Mutations in a nanobody against a YdeI/OmpD-associated bacteriocin-protection protein

Target, from the Bacteroidota/Chlorobiota group: MPVSELKTFFATDRKAWRKWLEKNHANSPGVWLIYYKKTSGKKRLEYNDAVEEALCFGWIDSTIRPIDDERYMQRFSQRKSKSGWSALNKRRIEKMIEQNLMTKSGLEKIEDAKKSGAWAGLDQIEALKLPEDFEKALSRNKRASVNFENFPQFAKKQFLYHINSAKRPETRKQRIRLLIKMAALNKKPTM

Starting nanobody: EVQLVESGGGTVQPGGSLRLSCEVSGTSFTIQWMGWDRQAPGKQRELVATITANGFIEYADSVKGRFAISRDKDKNTVYLEMNNLKPEDTAVYYCDVNVRRRGSTDLLRSWGQGTQVTVSS

Predicted starting complex, target first:
Amino acid sequence: MPVSELKTFFATDRKAWRKWLEKNHANSPGVWLIYYKKTSGKKRLEYNDAVEEALCFGWIDSTIRPIDDERYMQRFSQRKSKSGWSALNKRRIEKMIEQNLMTKSGLEKIEDAKKSGAWAGLDQIEALKLPEDFEKALSRNKRASVNFENFPQFAKKQFLYHINSAKRPETRKQRIRLLIKMAALNKKPTM
Amino acid sequence: EVQLVESGGGTVQPGGSLRLSCEVSGTSFTIQWMGWDRQAPGKQRELVATITANGFIEYADSVKGRFAISRDKDKNTVYLEMNNLKPEDTAVYYCDVNVRRRGSTDLLRSWGQGTQVTVSS
């Protein structure tokens, strides 16, 4: 989708961004949030603060685009139900809960993610729990299975992160095929 | 862990008014948000209004301008003033709260038993 078709919003502080979210979070398809760069020397909204406020309303950041010497913009939109939850964003959410800043909309995204398994998804990678499609594909290739079992934990996690980062089913299937071939050759991914 | 005490329901004629209240009590908790849901016979439960700890208010479109949510921070009580009531407002109204224990990020969402609001001509 052309990201340039979303409206822009220029915020120089956290309060302005939160007010925008309060008014628009339920009905907006997304927004390009404009920031001053740190090097501009101007009063600016910090990236971490912008993400914290977005999480309070169930929104998430994505693509960054430059504007000029002093400014860049970043896309924010409602979180999709299948999006993964990073450890950093979970800590941000804990902070927002402690500060009583979460809204019902933000908390509902968390509850939906817990019900769907998306909340725990990255936790399973850290625990080296193989997804069923990868496990089945691995079981069909004896060399890949033996080699993968002997990989260091860090390398096994790299395989799983690469699979998990695929957004489309077709891409995921191709990545699994490639990773099985790499494992059969006793090679780690270069990601 | 928390207790919810609801009051204020009843039967009124169209155009009438009611005030619901819900007091949240318990040991060492902090409110994230408070609010009201409703469920009419044969329909899904729907949001009516919420208010967060810092005062951010949201309403369902169907009640904007007629209902007003408020809270008493000292008593941890949420109110719903319902004015110009219509037959379609007939439903069981539930106090709906989200809290955490002091010193924890574990959240508890709790609903009251509900109070009947009936608007009949």
């Amino acid at each position: 989708m052309p990201v340039s078709e979303l409206k822009t919003f220029f915020a120089t502080d956290r309060k302005a961004w939160r007010k925008w979210l309060e008014k628009n979070h339920a009905n907006s398809p997304g927004v390009w949030l404009i920031y001053y760069k740190k090097t501009s020397g101007k009063k600016r909204l910090e990236y971490n603060d912008a993400v914290e406020e977005a999480l309070c309303f169930g929104w998430i950041d994505s693509t960054i685009r430059p504007i000029d010497d002093e400014r860049y913009m970043q896309r924010f939109s409602q979180r999709k139900s299948k999006s993964g939850w990073s450890a950093l964003n979970k800590r941000r959410i804990e902070k927002m809960i402690e500060q009583n800043l979460m809204t019902k909309s933000g908390l509902e995204k968390i509850e939906d993610a817990k019900k769907s398994g998306a909340w725990a998804g990255l936790d399973q990678i850290e625990a080296l729990k193989l997804p069923e499609d990868f496990e089945k594909a691995l079981s069909r290739n004896k060399r890949a299975s033996v080699n993968f079992e002997n990989f260091p934990q860090f390398a096994k996690k790299q395989f799983l992160y690469h699979i998990n980062s695929a957004k489309r089913p077709e891409t995921r299937k191709q990545r699994i095929r490639l990773l099985i071939k790499m494992a059969a050759l006793n090679k780690k991914p270069t990601m | 862990e928390v207790q919810l005490v609801e009051s204020g329901g009843g039967t009124v004629q169209p155009g009438g008014s009611l005030r619901l209240s819900c007091e949240v009590s318990g040991t060492s908790f902090t409110i994230q948000w408070m609010g009201w849901d409703r469920q009419a016979p044969g329909k899904q439960r729907e949001l009516v209004a919420t208010i967060t700890a810092n005062g951010f208010i949201e309403y369902a479109d169907s009640v904007k301008g007629r209902f007003a949510i408020s809270r008493d921070k000292d008593k941890n009580t949420v109110y719903l003033e319902m004015n110009n009531l219509k037959p379609e407002d007939t439903a069981v109204y539930y106090c709906d709260v989200n809290v955490r224990r002091r010193g924890s990020t574990d959240l508890l969402r709790s609903w009251g038993q509900g109070t009947q609001v009936t608007v009949s001509s």

The site centered on target residues 94 to 111, two helical stretches joined by a loop, with E22, H25 and F57 alongside. Numbering is sequential along each chain, not by an antibody scheme. All structures and binding changes were computed, the changes reflecting how a structure prediction model rated each interface. Each mutant was compared with the parent sequence, the best design up to that point.

The first mutant, I to L at position 31 and F to H at position 56, gave a large predicted loss. In CDR2, F56 had packed against target E22, F57 and T103, while I31 only grazed target N100. The mutant could not be placed reliably, perhaps because the smaller, more polar histidine suited that patch poorly.

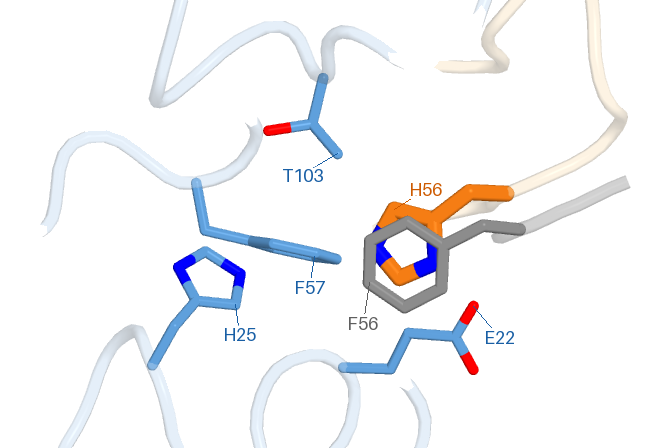
F to H at position 56 near target E22, H25, F57 and T103, with the old side chain gray, the new one orange and target residues blue. The close-ups each come from a single predicted structure, whose polar contacts are dashed; the text goes by what most predictions agree on, which may be fewer bonds.

Changing T to N at position 30 and F to A at position 56 also brought a large predicted loss. T30 had only brushed target N100, so removal of the ring against target F57 was the likelier cause, though no dependable model of the complex emerged.

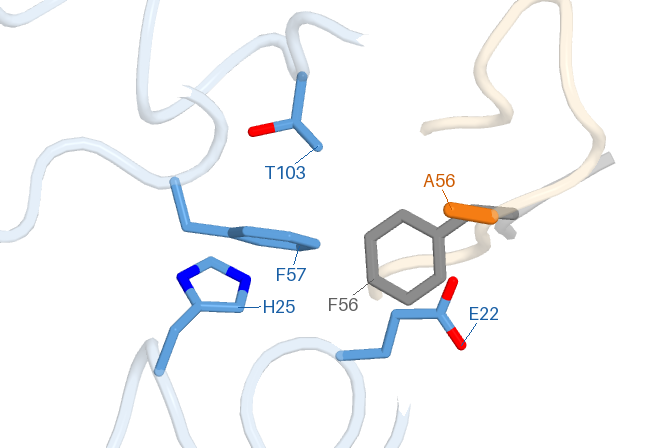
F to A at position 56, with target E22, H25, F57 and T103.

S to N at position 28, W to Y at position 33 and N to A at position 54 together produced a large predicted gain. In CDR1, Y33 kept tryptophan's packing on target K104 and also reached target L107, which binder N98 now contacted in place of binder L107. Position 28 had no steady contact before or after, and position 54 stayed peripheral, shifting from target R18 and L101 to N100 and L101. The smaller ring may have fitted better, but no mutation was tested alone. All three entered the parent sequence.

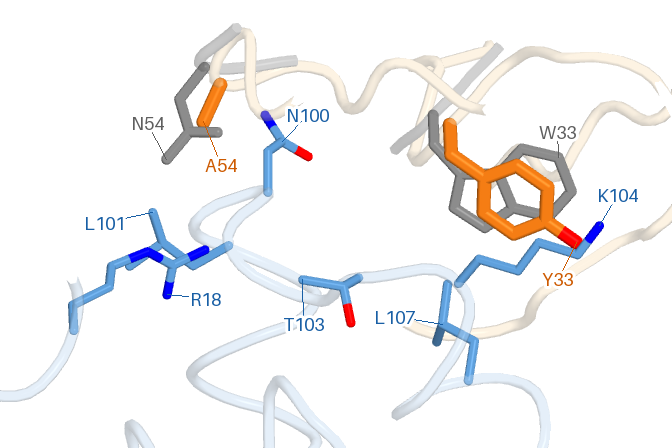
W to Y at position 33 and N to A at position 54, with target R18, N100, L101, T103, K104 and L107.

A large predicted loss followed Y to W at position 33, E to F at position 58 and R to E at position 109. Phenylalanine could not replace the hydrogen bond from E58 to target H25, and glutamate reversed the charge that had formed salt bridges with target E108 and E111. With the binding mode uncertain, neither effect could be separated from the return of tryptophan.

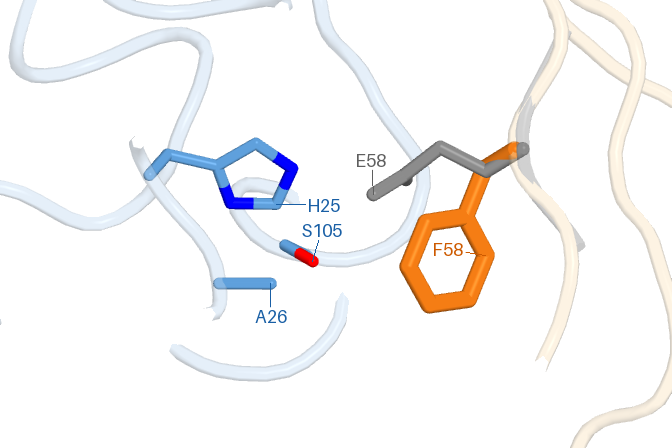
E to F at position 58, overlaid on the parent's pose, with target H25, A26 and S105.

The mutant with T to I at position 30 and R to W at position 100 showed a large predicted loss. In CDR3, R100 had hydrogen-bonded to target N100 and the backbone of target I97 and E98. No reliable pose was found, and a rigid indole probably could not reproduce that network. T30 had been marginal by comparison.

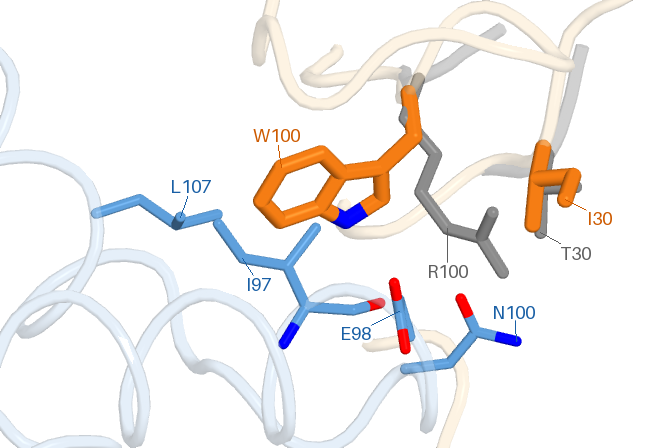
R to W at position 100 and T to I at position 30, overlaid on the parent's pose, with target I97, E98, N100 and L107.

F to P at position 56 with L to H at position 107 led to a large predicted loss. Proline removed the ring from the target F57 patch, and histidine put a polar group where leucine had packed on target I97. Either could explain why the model failed to settle on a complex.

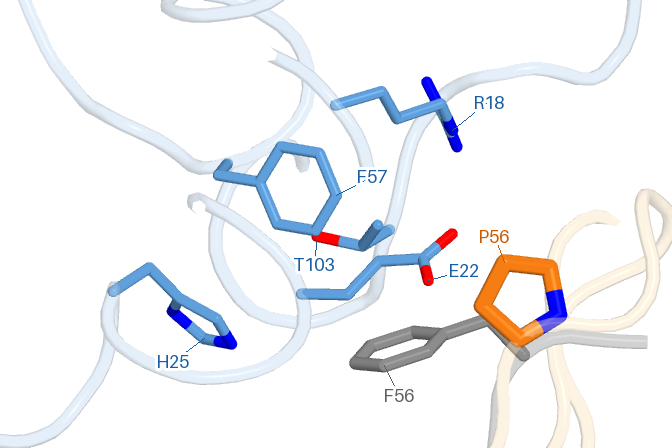
F to P at position 56, with target R18, E22, H25, F57 and T103.

For A to N at position 54 and F to K at position 56, the predicted loss was again large. Although lysine might have paired with target E22, no convincing pose appeared. The starting design had accommodated N54, which pointed toward the missing phenylalanine.

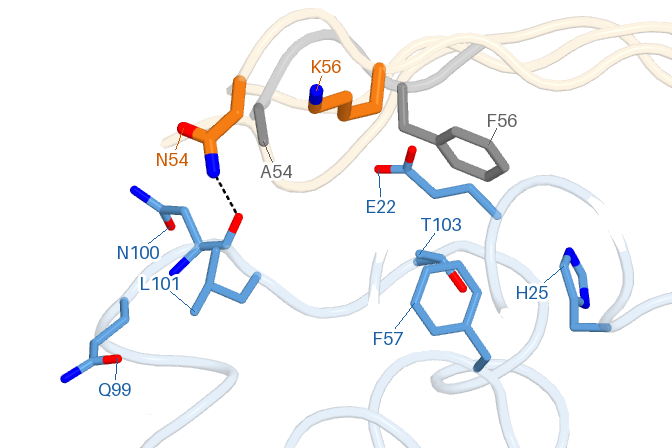
F to K at position 56 and A to N at position 54, with target E22, H25, F57, Q99, N100, L101 and T103.

E to Q at position 58 and N to H at position 98 resulted in a large predicted loss. Q58 lost the hydrogen bond to target H25 and only skimmed that residue, A26 and S105. H98 still packed on target L107, but binder R100 lost its bond to target N100. New packing, of binder A53 on target N100 and between the two chains' L107 residues, apparently did not compensate.

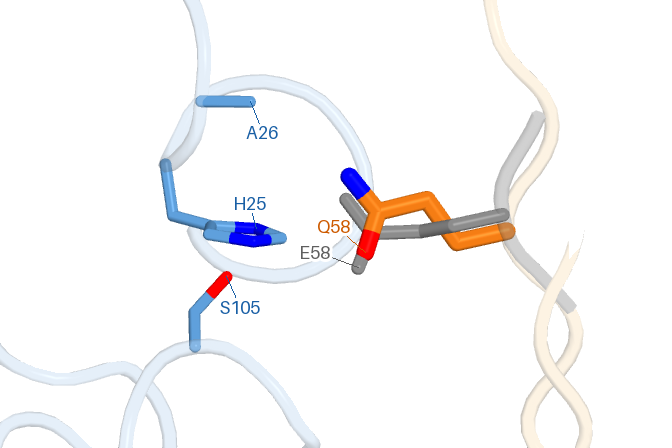
E to Q at position 58, with target H25, A26 and S105.

Combining N to P at position 98 with R to P at position 100 caused a large predicted loss. N98 had rested on target L107, and R100 had bonded to the backbone of target I97 and E98. Prolines cannot donate hydrogen bonds and may have distorted CDR3, but the pose was too uncertain to tell.

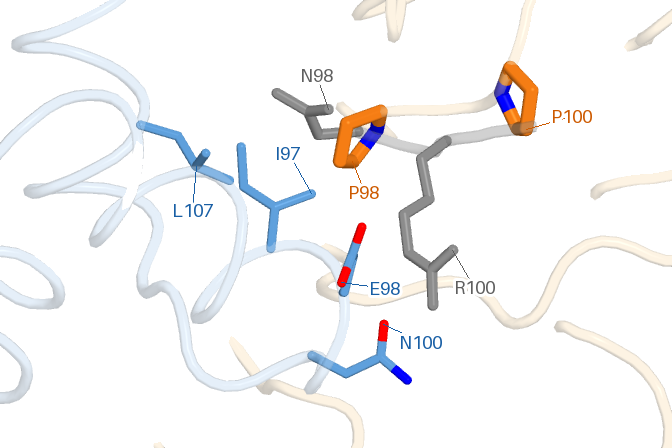
R to P at position 100 and N to P at position 98, overlaid on the parent's pose, with target I97, E98, N100 and L107.

Y to V at position 33 and R to L at position 109 yielded a large predicted loss. V33 still packed on target K104 and L107, but L109 gave up the salt bridges to target E108 and E111. Binder D37 also lost its salt bridge to target K104, and binder R100 let go of target I97. New hydrogen bonds from binder Q32 to the target I97 backbone and from binder N98 to target K104 seemingly could not offset this.

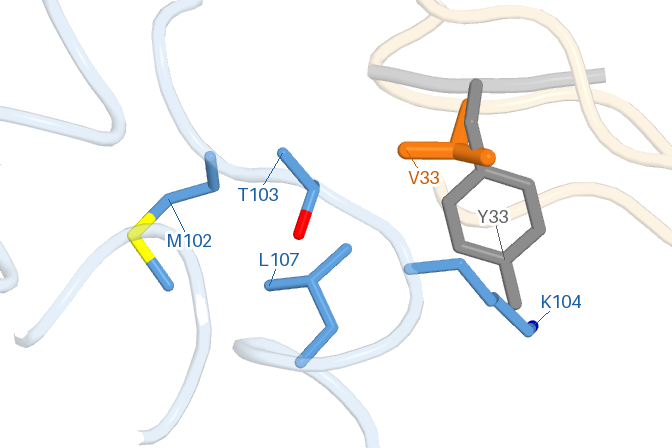
Y to V at position 33, with target M102, T103, K104 and L107.

T to I at position 30 and I to T at position 31 gave a predicted gain. I30 grazed target N100 as threonine had, while T31 lost isoleucine's faint contact there. Elsewhere, binder L107 regained packing on target L107, and binder R109 packed on target E111. The local contacts did not explain the gain, which may have been indirect. Both mutations joined the parent sequence.

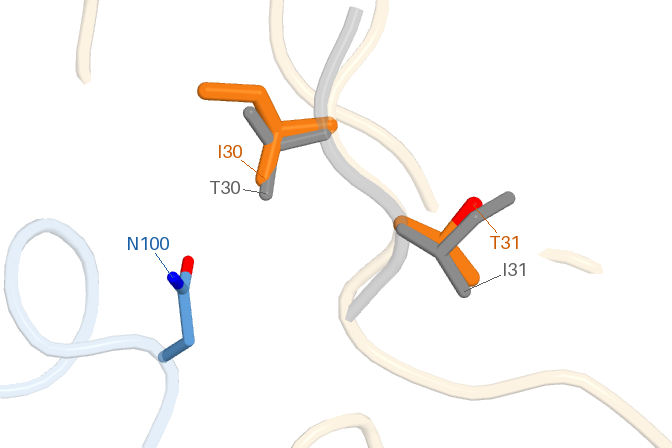
T to I at position 30 and I to T at position 31, with target N100.

A large predicted loss came from Y to W at position 33, T to N at position 52 and E to L at position 58. These altered the residues touching target K104 and L107, T103, and H25, respectively, and left no trustworthy pose. Leucine could not hydrogen-bond to H25, although its share of the loss was unknown.

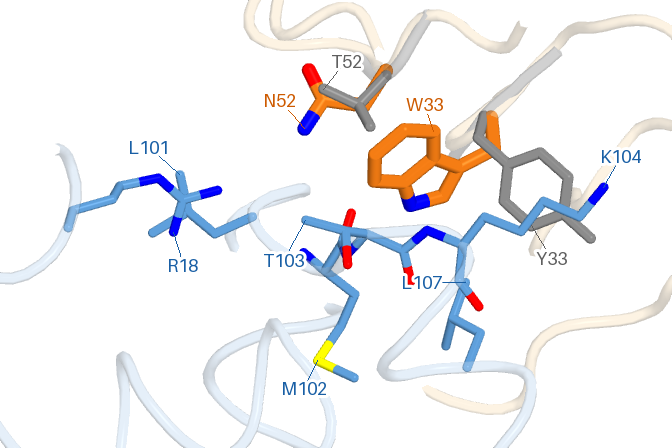
Y to W at position 33 and T to N at position 52, overlaid on the parent's pose, with target R18, L101, M102, T103, K104 and L107.

With I to L at position 30, Y to W at position 33 and N to S at position 98, the predicted loss was large. I30 had been peripheral, but Y33 and N98 had both packed on target L107. Changing them together may have undone that fit, though the complex was not modelled with confidence.

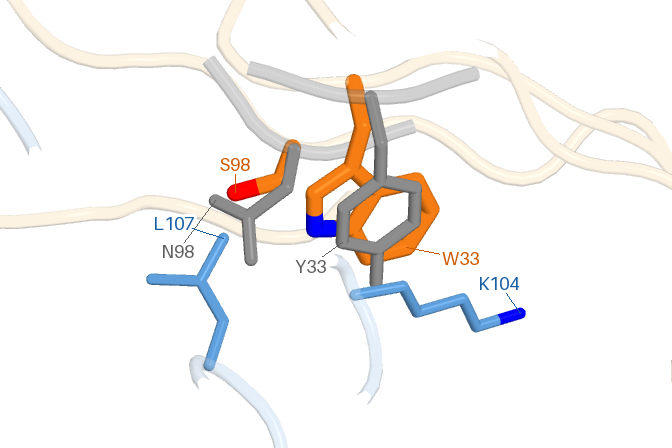
Y to W at position 33 and N to S at position 98, with target K104 and L107.

Y to L at position 33, E to P at position 58 and R to K at position 100 produced a large predicted loss. The ring beside target K104 and the partner of target H25 were both removed. Lysine kept arginine's charge but lacked the broad guanidinium group that had bonded to target I97, E98 and N100. The uncertain pose left the cause unresolved.

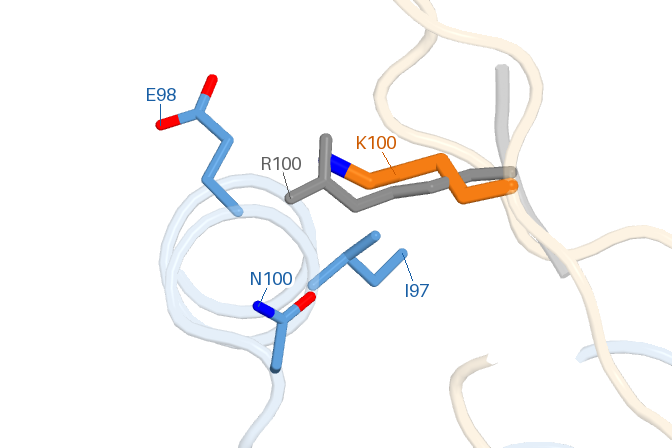
R to K at position 100, overlaid on the parent's pose, with target I97, E98 and N100.

Changing D to N at position 96 and R to Q at position 100 gave a large predicted loss. N96 removed a negative charge near target E108, but also the salt bridge to target K104. Glutamine, shorter and neutral, probably could not replace arginine's bonds to the target backbone. No credible binding mode remained.

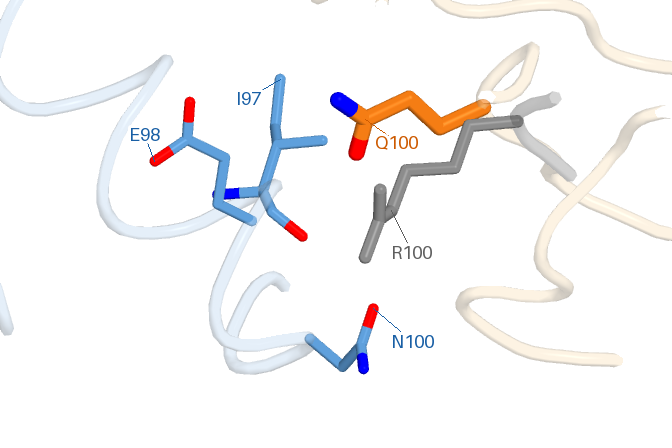
R to Q at position 100, overlaid on the parent's pose, with target I97, E98 and N100.

The best design carried N28, I30, T31, Y33 and A54, with a confidently modelled interface and a large predicted gain over the start.

Its sequence: EVQLVESGGGTVQPGGSLRLSCEVSGTNFITQYMGWDRQAPGKQRELVATITAAGFIEYADSVKGRFAISRDKDKNTVYLEMNNLKPEDTAVYYCDVNVRRRGSTDLLRSWGQGTQVTVSS

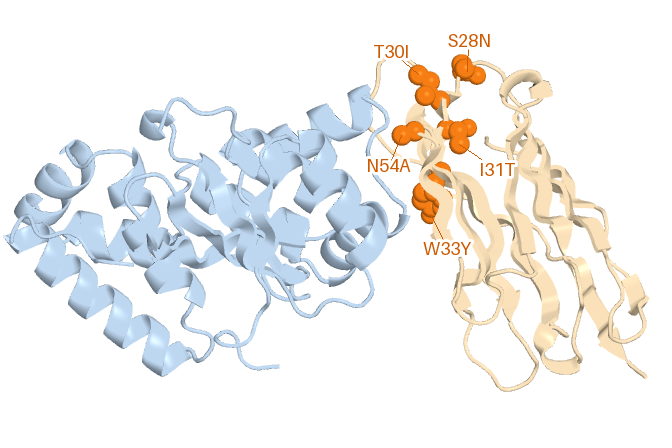
The final complex, with the target pale blue, the binder pale orange and side chains that differ from the start as orange spheres.

The predictions favored enclosing target K104 with binder Y33, L47 and T50, and pairing its charge with binder D37 and D96. They also favored phenylalanine at binder position 56 against target F57, glutamate at 58 for target H25, arginine at 100 for the target I97 and E98 backbone and N100, and arginine at 109 for target E108 and E111. Binder Q32 added a hydrogen bond to target N100, while binder T52, N98, T105 and L107 supplied packing.

Because mutations always came in groups, these preferences are inferences. Still, every mutant that replaced binder F56, E58 or R100 showed a large predicted loss, even with similar side chains, as did those that removed the charge at 96 or 109 or restored W33. The predictions favored avoiding those changes and varying the rim instead, around binder positions 28, 30, 31 and 54.